# Mutating a minibinder against the chaperone YajL

The target was chaperone protein YajL from Candidatus Hepatoplasma crinochetorum.

Target sequence: MSKNNNVLIIVANGYEDLEFTASFDILKRWGFNVEVAYLLEDNKNYVTSASGLNVLVKETLQSIIAKLNDFNYLMIPGGDANVSRLDKSEYTSKILEHFVKKNKKVAAICAAPILLANRGYLKEKYAICYPAKKYQSILIANGARIKNLNCKADQECSIVIDGNIMTGLDFRTAIKFADQLVKFFN

Starting binder sequence: RLELGHNLDVDDPQGRADLLQVLNDDEKFEVIVETFGLRLSREEIIRILDASPSAEAFNAALRRH

Predicted starting complex, target first:
Amino acid sequence: MSKNNNVLIIVANGYEDLEFTASFDILKRWGFNVEVAYLLEDNKNYVTSASGLNVLVKETLQSIIAKLNDFNYLMIPGGDANVSRLDKSEYTSKILEHFVKKNKKVAAICAAPILLANRGYLKEKYAICYPAKKYQSILIANGARIKNLNCKADQECSIVIDGNIMTGLDFRTAIKFADQLVKFFN
Amino acid sequence: RLELGHNLDVDDPQGRADLLQVLNDDEKFEVIVETFGLRLSREEIIRILDASPSAEAFNAALRRH
């Protein structure tokens, strides 16, 4: 039995709807405590999804810093704008450093693996990301190993686990990724 | 350290087969040549890969160009 079932999901405006929702829903169905924190940008108490849904979120990335010891697992959904916003924030860097330095499990899907790559956390690790030049070039330039740049959503390469890091292809694998999170997080 | 044969794992037979496939994809070819700073044609890279029995040999051959 896992000692802690606490999962943190971080988002900014533009998060990918299916990747967030599948992970959030499936993790909760399997008994995980899932908390969401958002990047506060404009004094709004909601985050807007890539599809335009406004979602009320109580915790900010800044406010969650003091609570990071409560979480064992981190999941980050994709969405180009979401990941671009998260990548620029020093709070993202502090959160990732906490999880990686404490050997806590981290999962990222679609564009989100570039957050790990840009911080050196994918160096010499097998990983996958959204299969566009923009993201694949970032992973490789930062030392990630990608066996198949043309990986398809129904292939085993669409989800990659290396140590405490799990990466996923994109929204087409959102449910498969969420199911694997249950196993990866225990 | 960035080396095409290492990062795309050409010592694995599946990794080698996948690299041959992606070199024939225009967008992925651009990823490879831009990321690794290669000034070779697709055909030249494929010839070098086919002639190289290992990632080390492949990387060494690429460095000579």

Every structure and binding effect described here was predicted by computation rather than measured.

## 1. N7->A

The binder's N7, in helix 1, lay against target I140 and hydrogen-bonded to the backbone of A144, while its own backbone paired with that of I146. With N7->A, the binder was predicted to hold the target more loosely than the starting design did, and N7 was kept.

The variant could not be placed reliably on the target, so its contacts were unknown. Alanine lacks an amide, and losing that hydrogen-bonding group may have been the cost.

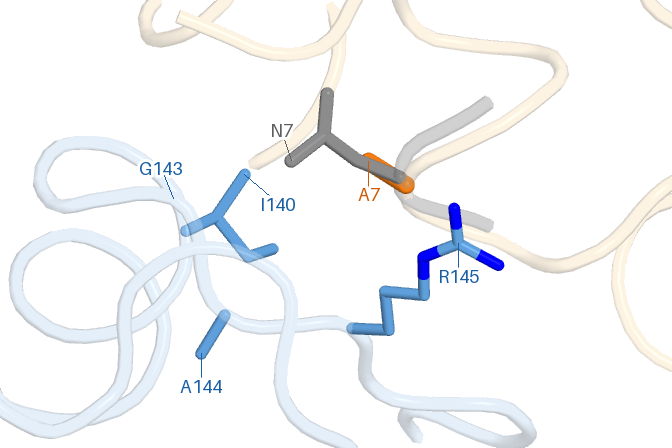
N7->A beside target I140, G143, A144 and R145, with the old side chain gray, the new one orange and the target's residues blue. Throughout, dashed lines are the polar contacts of just the one model drawn; some don't hold up in repeat predictions, and the text doesn't count them.

## 2. L2->I

L2, in the binder's opening loop, rested on target A141. Carrying L2->I, the design was expected to be a stronger binder than the starting one, and the mutation was carried forward.

I2 touched both I140 and A141 of the target. Isoleucine branches closer to the backbone than leucine, a shape that may have fitted this nonpolar patch better.

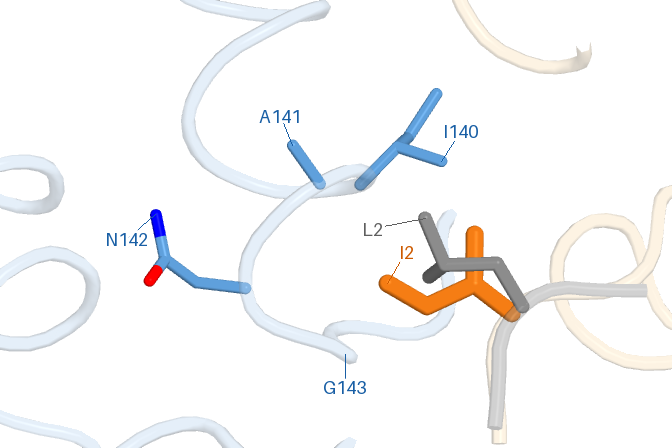
L2->I beside target I140, A141, N142 and G143.

## 3. K28->M

In helix 3, the binder's K28 hydrogen-bonded to target Q136 and the backbone of P131, and leaned on L149 and N150. The K28->M variant's predicted binding far outperformed that of the best design so far, and M28 was adopted.

The binder shifted, setting M28 against target K133 and S137. Binder I2 traded target A141 for K123, binder H6 left target E124 and gained a hydrogen bond to R145, and binder N7 gained one to the backbone of target G143. Removing a positive charge near target K133 plausibly helped, though the benefit may have come from the whole rearrangement.

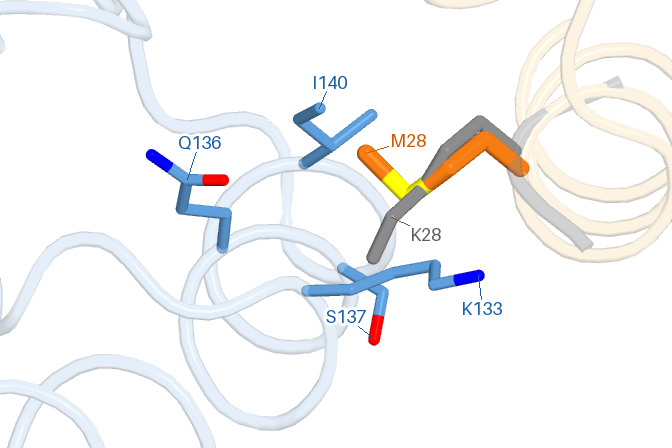
K28->M beside target K133, Q136, S137 and I140, with the old binder overlaid on the new pose.

## 4. M28->Y

The binder's M28 now lay against target K133 and S137. In the predictions, M28->Y appeared to compromise binding, so methionine stayed.

Y28 touched target K133, Q136 and I140 and hydrogen-bonded to Q136. These contacts did not explain the decline, though a rigid ring may have fitted less easily than a flexible chain.

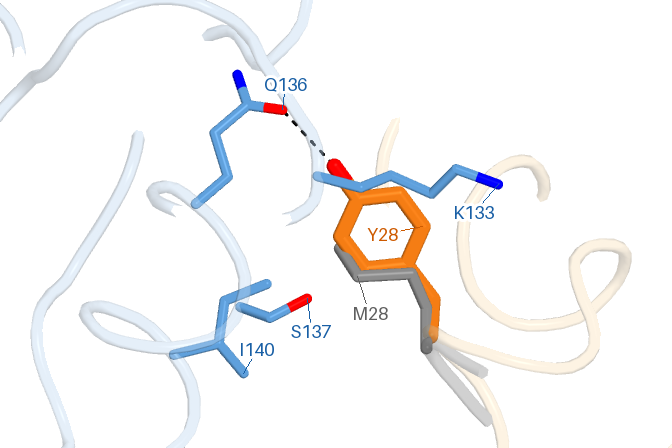
M28->Y beside target K133, Q136, S137 and I140.

## 5. F36->Y

F36, in the binder's helix 3, only grazed target I140. Computed binding after F36->Y was reduced, and the mutation was dropped.

Y36 remained just as marginal, but binder N7 lost its hydrogen bond to the backbone of target A144. The added hydroxyl found no target partner and may have disturbed the interface indirectly.

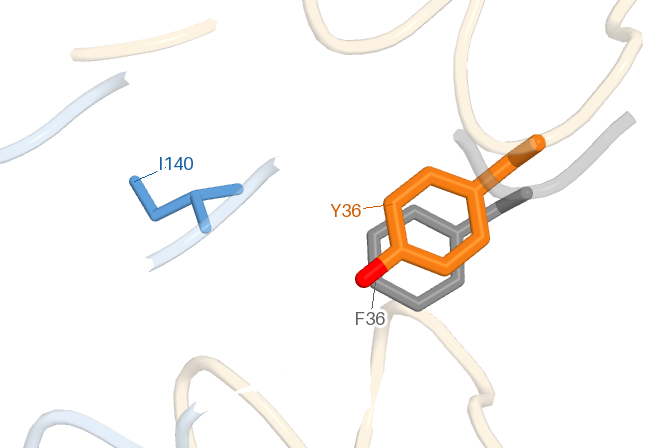
F36->Y beside target I140.

## 6. H6->F

The binder's H6, in helix 1, rested on target R145 and hydrogen-bonded to it through both backbone and side chain. With H6->F, the binder was predicted to hold the target far more loosely, and H6 was retained.

F6 found no lasting contact, and the binder moved. Its I2 left target K123, and its N7 lost the bonds to target A144 and I146. Phenylalanine offers a ring without histidine's nitrogens, which suggested that hydrogen bonding mattered here.

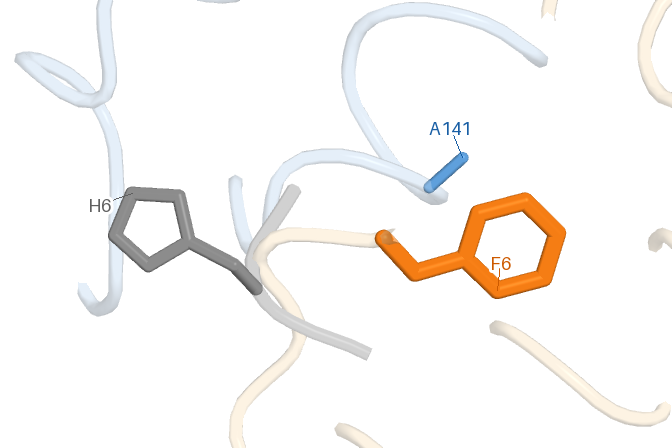
H6->F with target A141, the old binder overlaid on the new pose.

## 7. D9->I

In the best design so far, loop residue D9 made only glancing contact with target R145. Carrying D9->I, the design was expected to be a much weaker binder, and it was set aside.

I9 settled against target Y126 and K147, and binder V31 reached target S137, but binder H6 lost its whole hold on target R145. The new packing probably could not repay that loss.

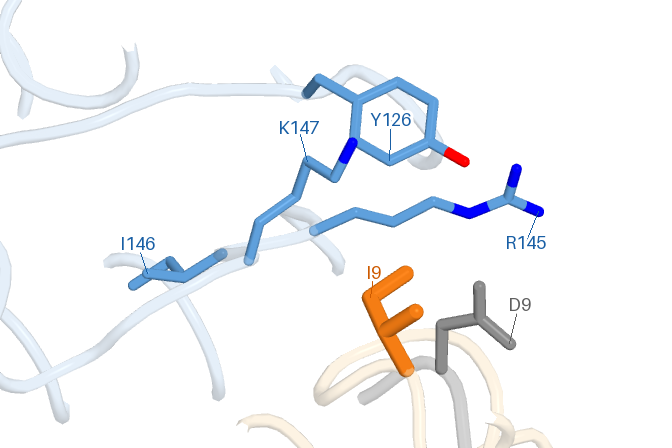
D9->I beside target Y126, R145, I146 and K147.

## 8. R1->V

R1, at the binder's N-terminus, just brushed target E124. The R1->V variant's modelled binding fell short of the best design so far, so R1 stayed.

V1 hydrogen-bonded to target E124 through its backbone, which did not account for the decline.

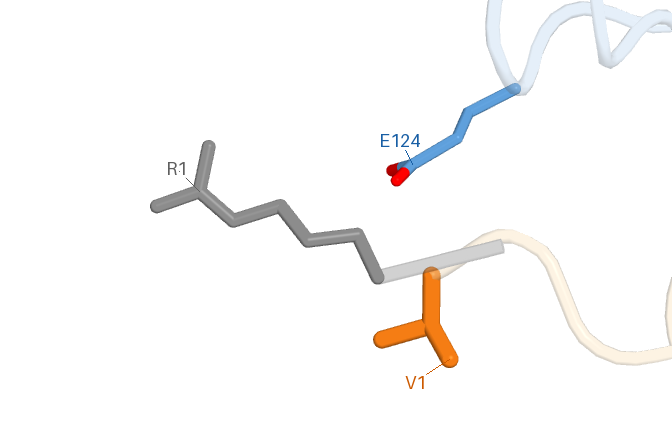
R1->V beside target E124.

## 9. H6->A

H6->A removed the binder ring that lay against target R145 and hydrogen-bonded to it. In the predictions, it appeared to compromise binding severely, and it was not kept.

A6 scarcely reached target R145. Binder N7 moved a hydrogen bond from the backbone of target G143 to that of I140, binder L8 met target I140, and binder V31 left target A141. Alanine was probably too short to hold this part of the interface in place.

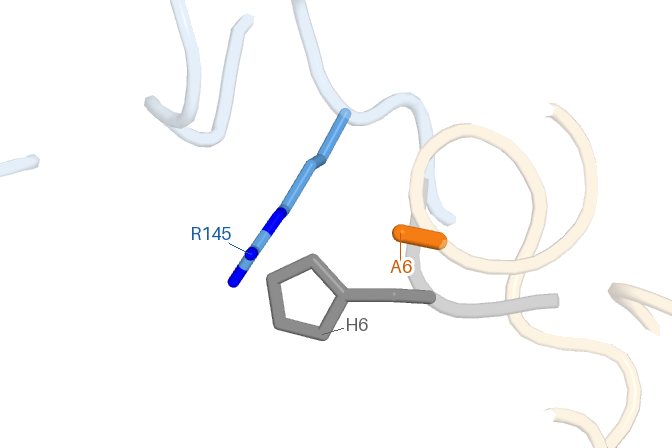
H6->A beside target R145.

## 10. N7->W

The binder's N7 hydrogen-bonded to the target backbone at G143, A144 and I146. Computed binding after N7->W was sharply reduced, and asparagine remained.

W7 spread over target I140, A144 and R145, hydrogen-bonding to the last two. However, binder H6 lost its packing and side-chain bond with target R145, and binder I2 moved from target K123 to R145. The bulky indole seemed to gain contacts at its neighbor's expense.

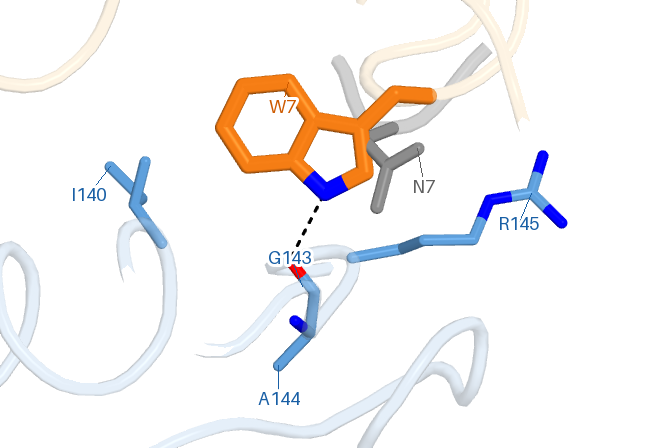
N7->W beside target I140, G143, A144 and R145.

## 11. E27->D

E27, in the binder's helix 3, formed a salt bridge with target K133. With E27->D, the binder was predicted to hold the target much like the best design so far, which kept E27.

D27 preserved the salt bridge and also lay against target K133. The negative charge probably mattered more than side-chain length.

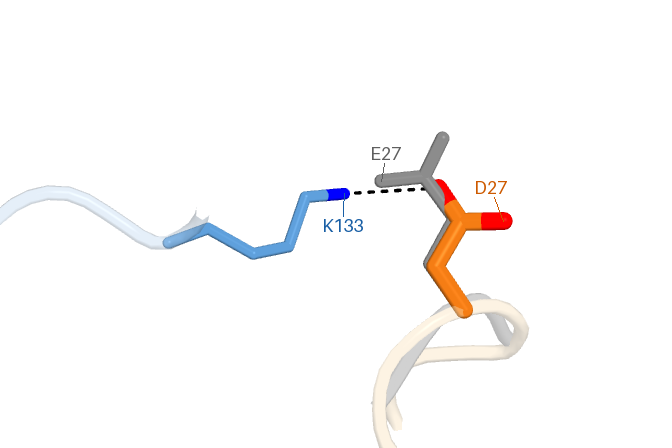
E27->D beside target K133.

## 12. H6->E

H6->E placed an acid where the binder's histidine had touched and hydrogen-bonded to target R145. Carrying it, the design was expected to be a weaker binder, and histidine stayed.

Despite its opposite charge, E6 only skimmed target R145 and formed no salt bridge. Packing changed nearby, and binder N7 lost its bond to target G143. The penalty was milder than with phenylalanine or alanine, perhaps because a polar group suited the site better.

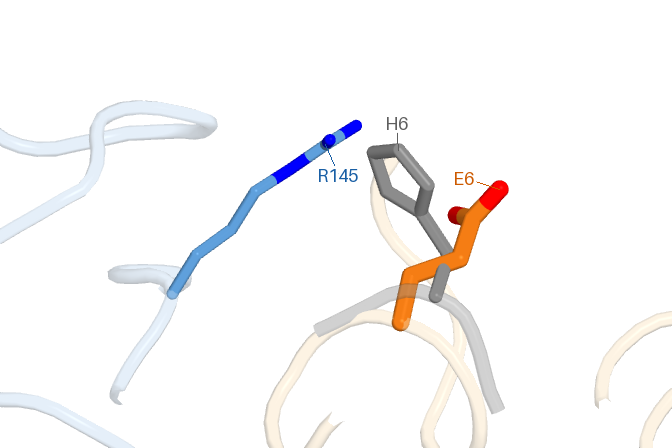
H6->E beside target R145.

## 13. L8->F

L8, in the binder's helix 1, hardly reached target I146. The L8->F variant's predicted binding outperformed that of the best design so far, and F8 joined I2 and M28.

F8 lay against target I140 and I146, and binder V31 also met target I140, although binder M28 left target S137. The larger ring probably covered nonpolar surface that leucine had left exposed.

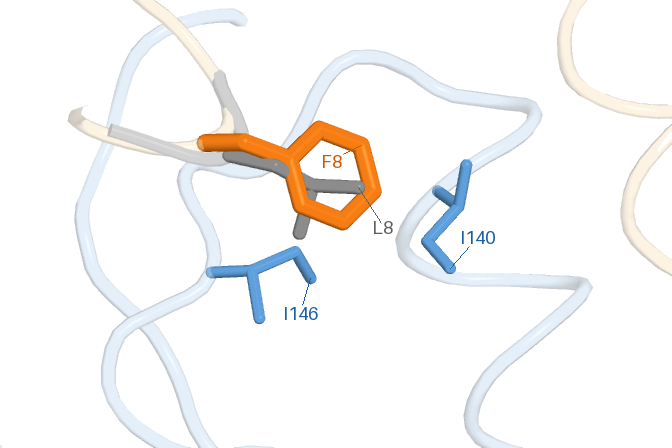
L8->F beside target I140 and I146.

## 14. I2->V

The binder's loop residue I2 now rested on target K123 and G143. In the predictions, I2->V appeared to compromise binding, so isoleucine was retained.

V2 kept both contacts and added target E124, while binder D9 gained a salt bridge to target R145. But binder H6 and N7 lost hydrogen bonds to target R145 and G143, respectively, and binder E27 lost its salt bridge to target K133. The shorter side chain may have subtly changed how the binder sat.

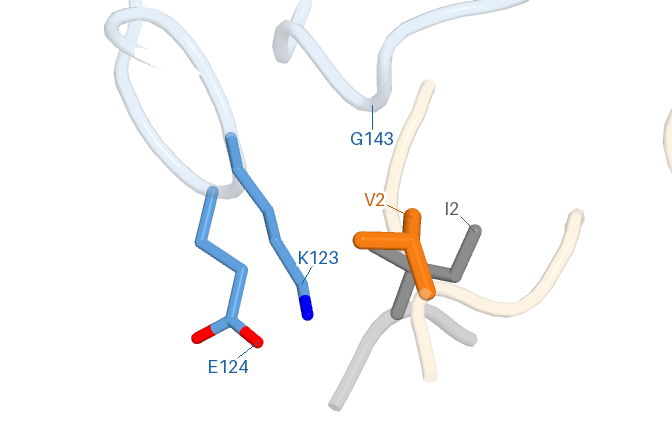
I2->V beside target K123, E124 and G143.

## 15. M28->E

The binder's M28 still leaned on target K133. Computed binding after M28->E was greatly reduced, and the mutation was discarded.

Rather than pairing with target K133, E28 touched L149 and N150 and hydrogen-bonded to their backbones. The binder shifted, its R1 losing the bond to target E124 and its H6 losing side-chain contact with target R145. Since both lysine and glutamate fared far worse than methionine, the position seemed to prefer an uncharged chain.

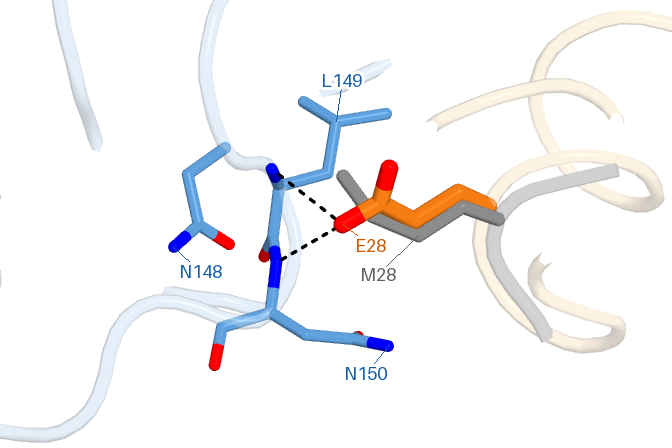
M28->E beside target N148, L149 and N150, with the old binder overlaid on the new pose.

## 16. Q14->M

Q14, in the binder's helix 2, touched target N148 and hydrogen-bonded to it. With Q14->M, the binder was predicted to hold the target about as tightly as before, and Q14 stayed.

M14 kept the packing without the hydrogen bond. That bond was probably worth little, as is common where water competes for the same groups.

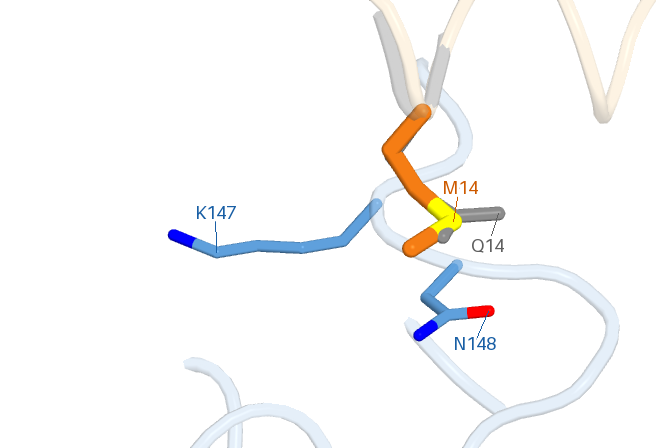
Q14->M beside target K147 and N148.

## 17. R1->M

In the best design so far, the backbone of R1 hydrogen-bonded to target E124. Carrying R1->M, the design was expected to bind about equally well, and R1 was left in place.

M1 made the same backbone bond, so arginine's charge seemed dispensable. Valine's earlier decline might have reflected a preference for a long, flexible chain, though it was tested before F8 was present.

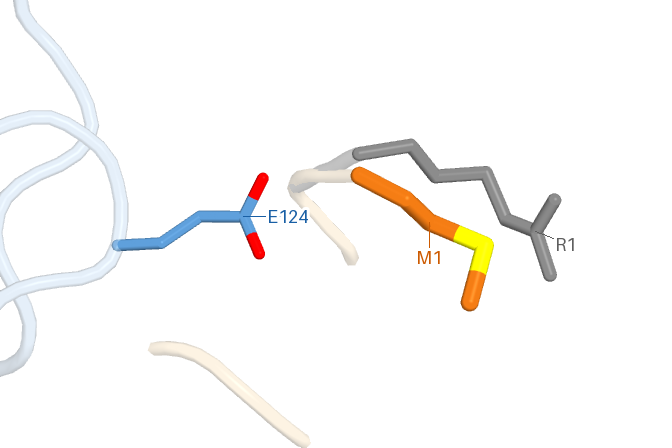
R1->M beside target E124.

## 18. V22->R

V22, in the binder's helix 2, lightly touched target I140 and L149. The V22->R variant's modelled binding fell far below that of the best design so far, and valine was kept.

R22 hydrogen-bonded to target Q136 and lay against L149, and binder M28 regained target S137. Meanwhile, binder Q14 lost its bond to target N148 and binder V31 left target I140. A long, charged side chain probably disrupted the packing around this nonpolar patch.

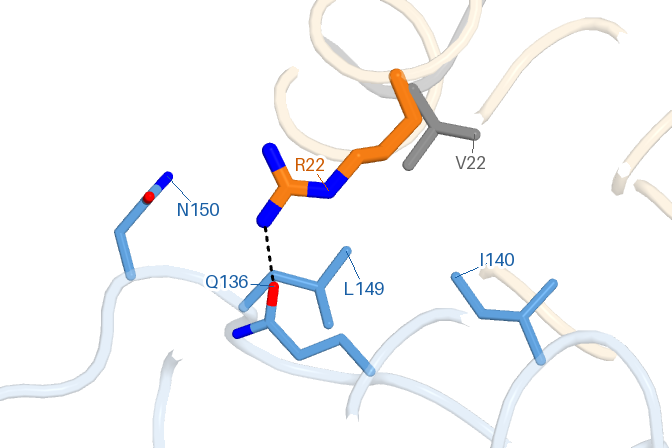
V22->R beside target Q136, I140, L149 and N150.

## The resulting design and what YajL favored

The best design overall: RIELGHNFDVDDPQGRADLLQVLNDDEMFEVIVETFGLRLSREEIIRILDASPSAEAFNAALRRH

It carried L2->I + K28->M + L8->F, had a confidently modelled interface, and was predicted to bind far better than the starting design.

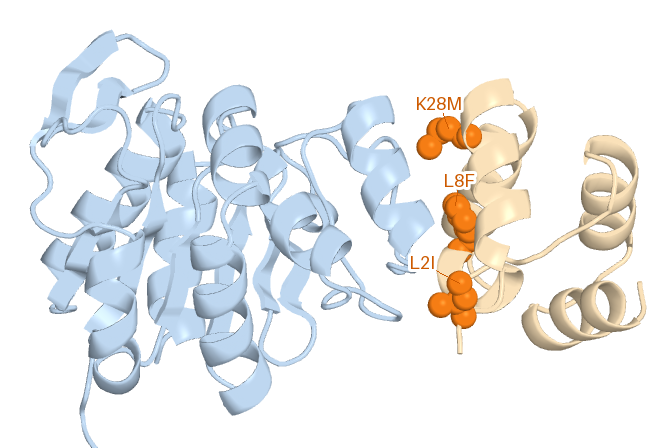
The whole final complex, with the target pale blue, the binder pale orange and the side chains changed from the start as orange spheres.

The predictions favored a polar anchor in the binder's helix 1: histidine at position 6 against target R145, and asparagine at 7 bonded to the target backbone at G143 and I146. Every replacement tried at either position lowered predicted binding, as did mutations elsewhere that loosened the hold of H6.

Around that anchor, they favored nonpolar side chains of particular shapes: isoleucine at binder position 2 near target K123 and G143, phenylalanine at 8 over target I140 and I146, and above all methionine at 28 against target K133. Either acid at binder position 27 paired with that lysine, and positions 1 and 14 tolerated methionine.

They disfavored lysine, glutamate or tyrosine at binder position 28, arginine at 22, isoleucine at 9, tyrosine at 36 and valine at 1 or 2. New contacts did not improve predicted binding when they came at the expense of the H6 and N7 anchor.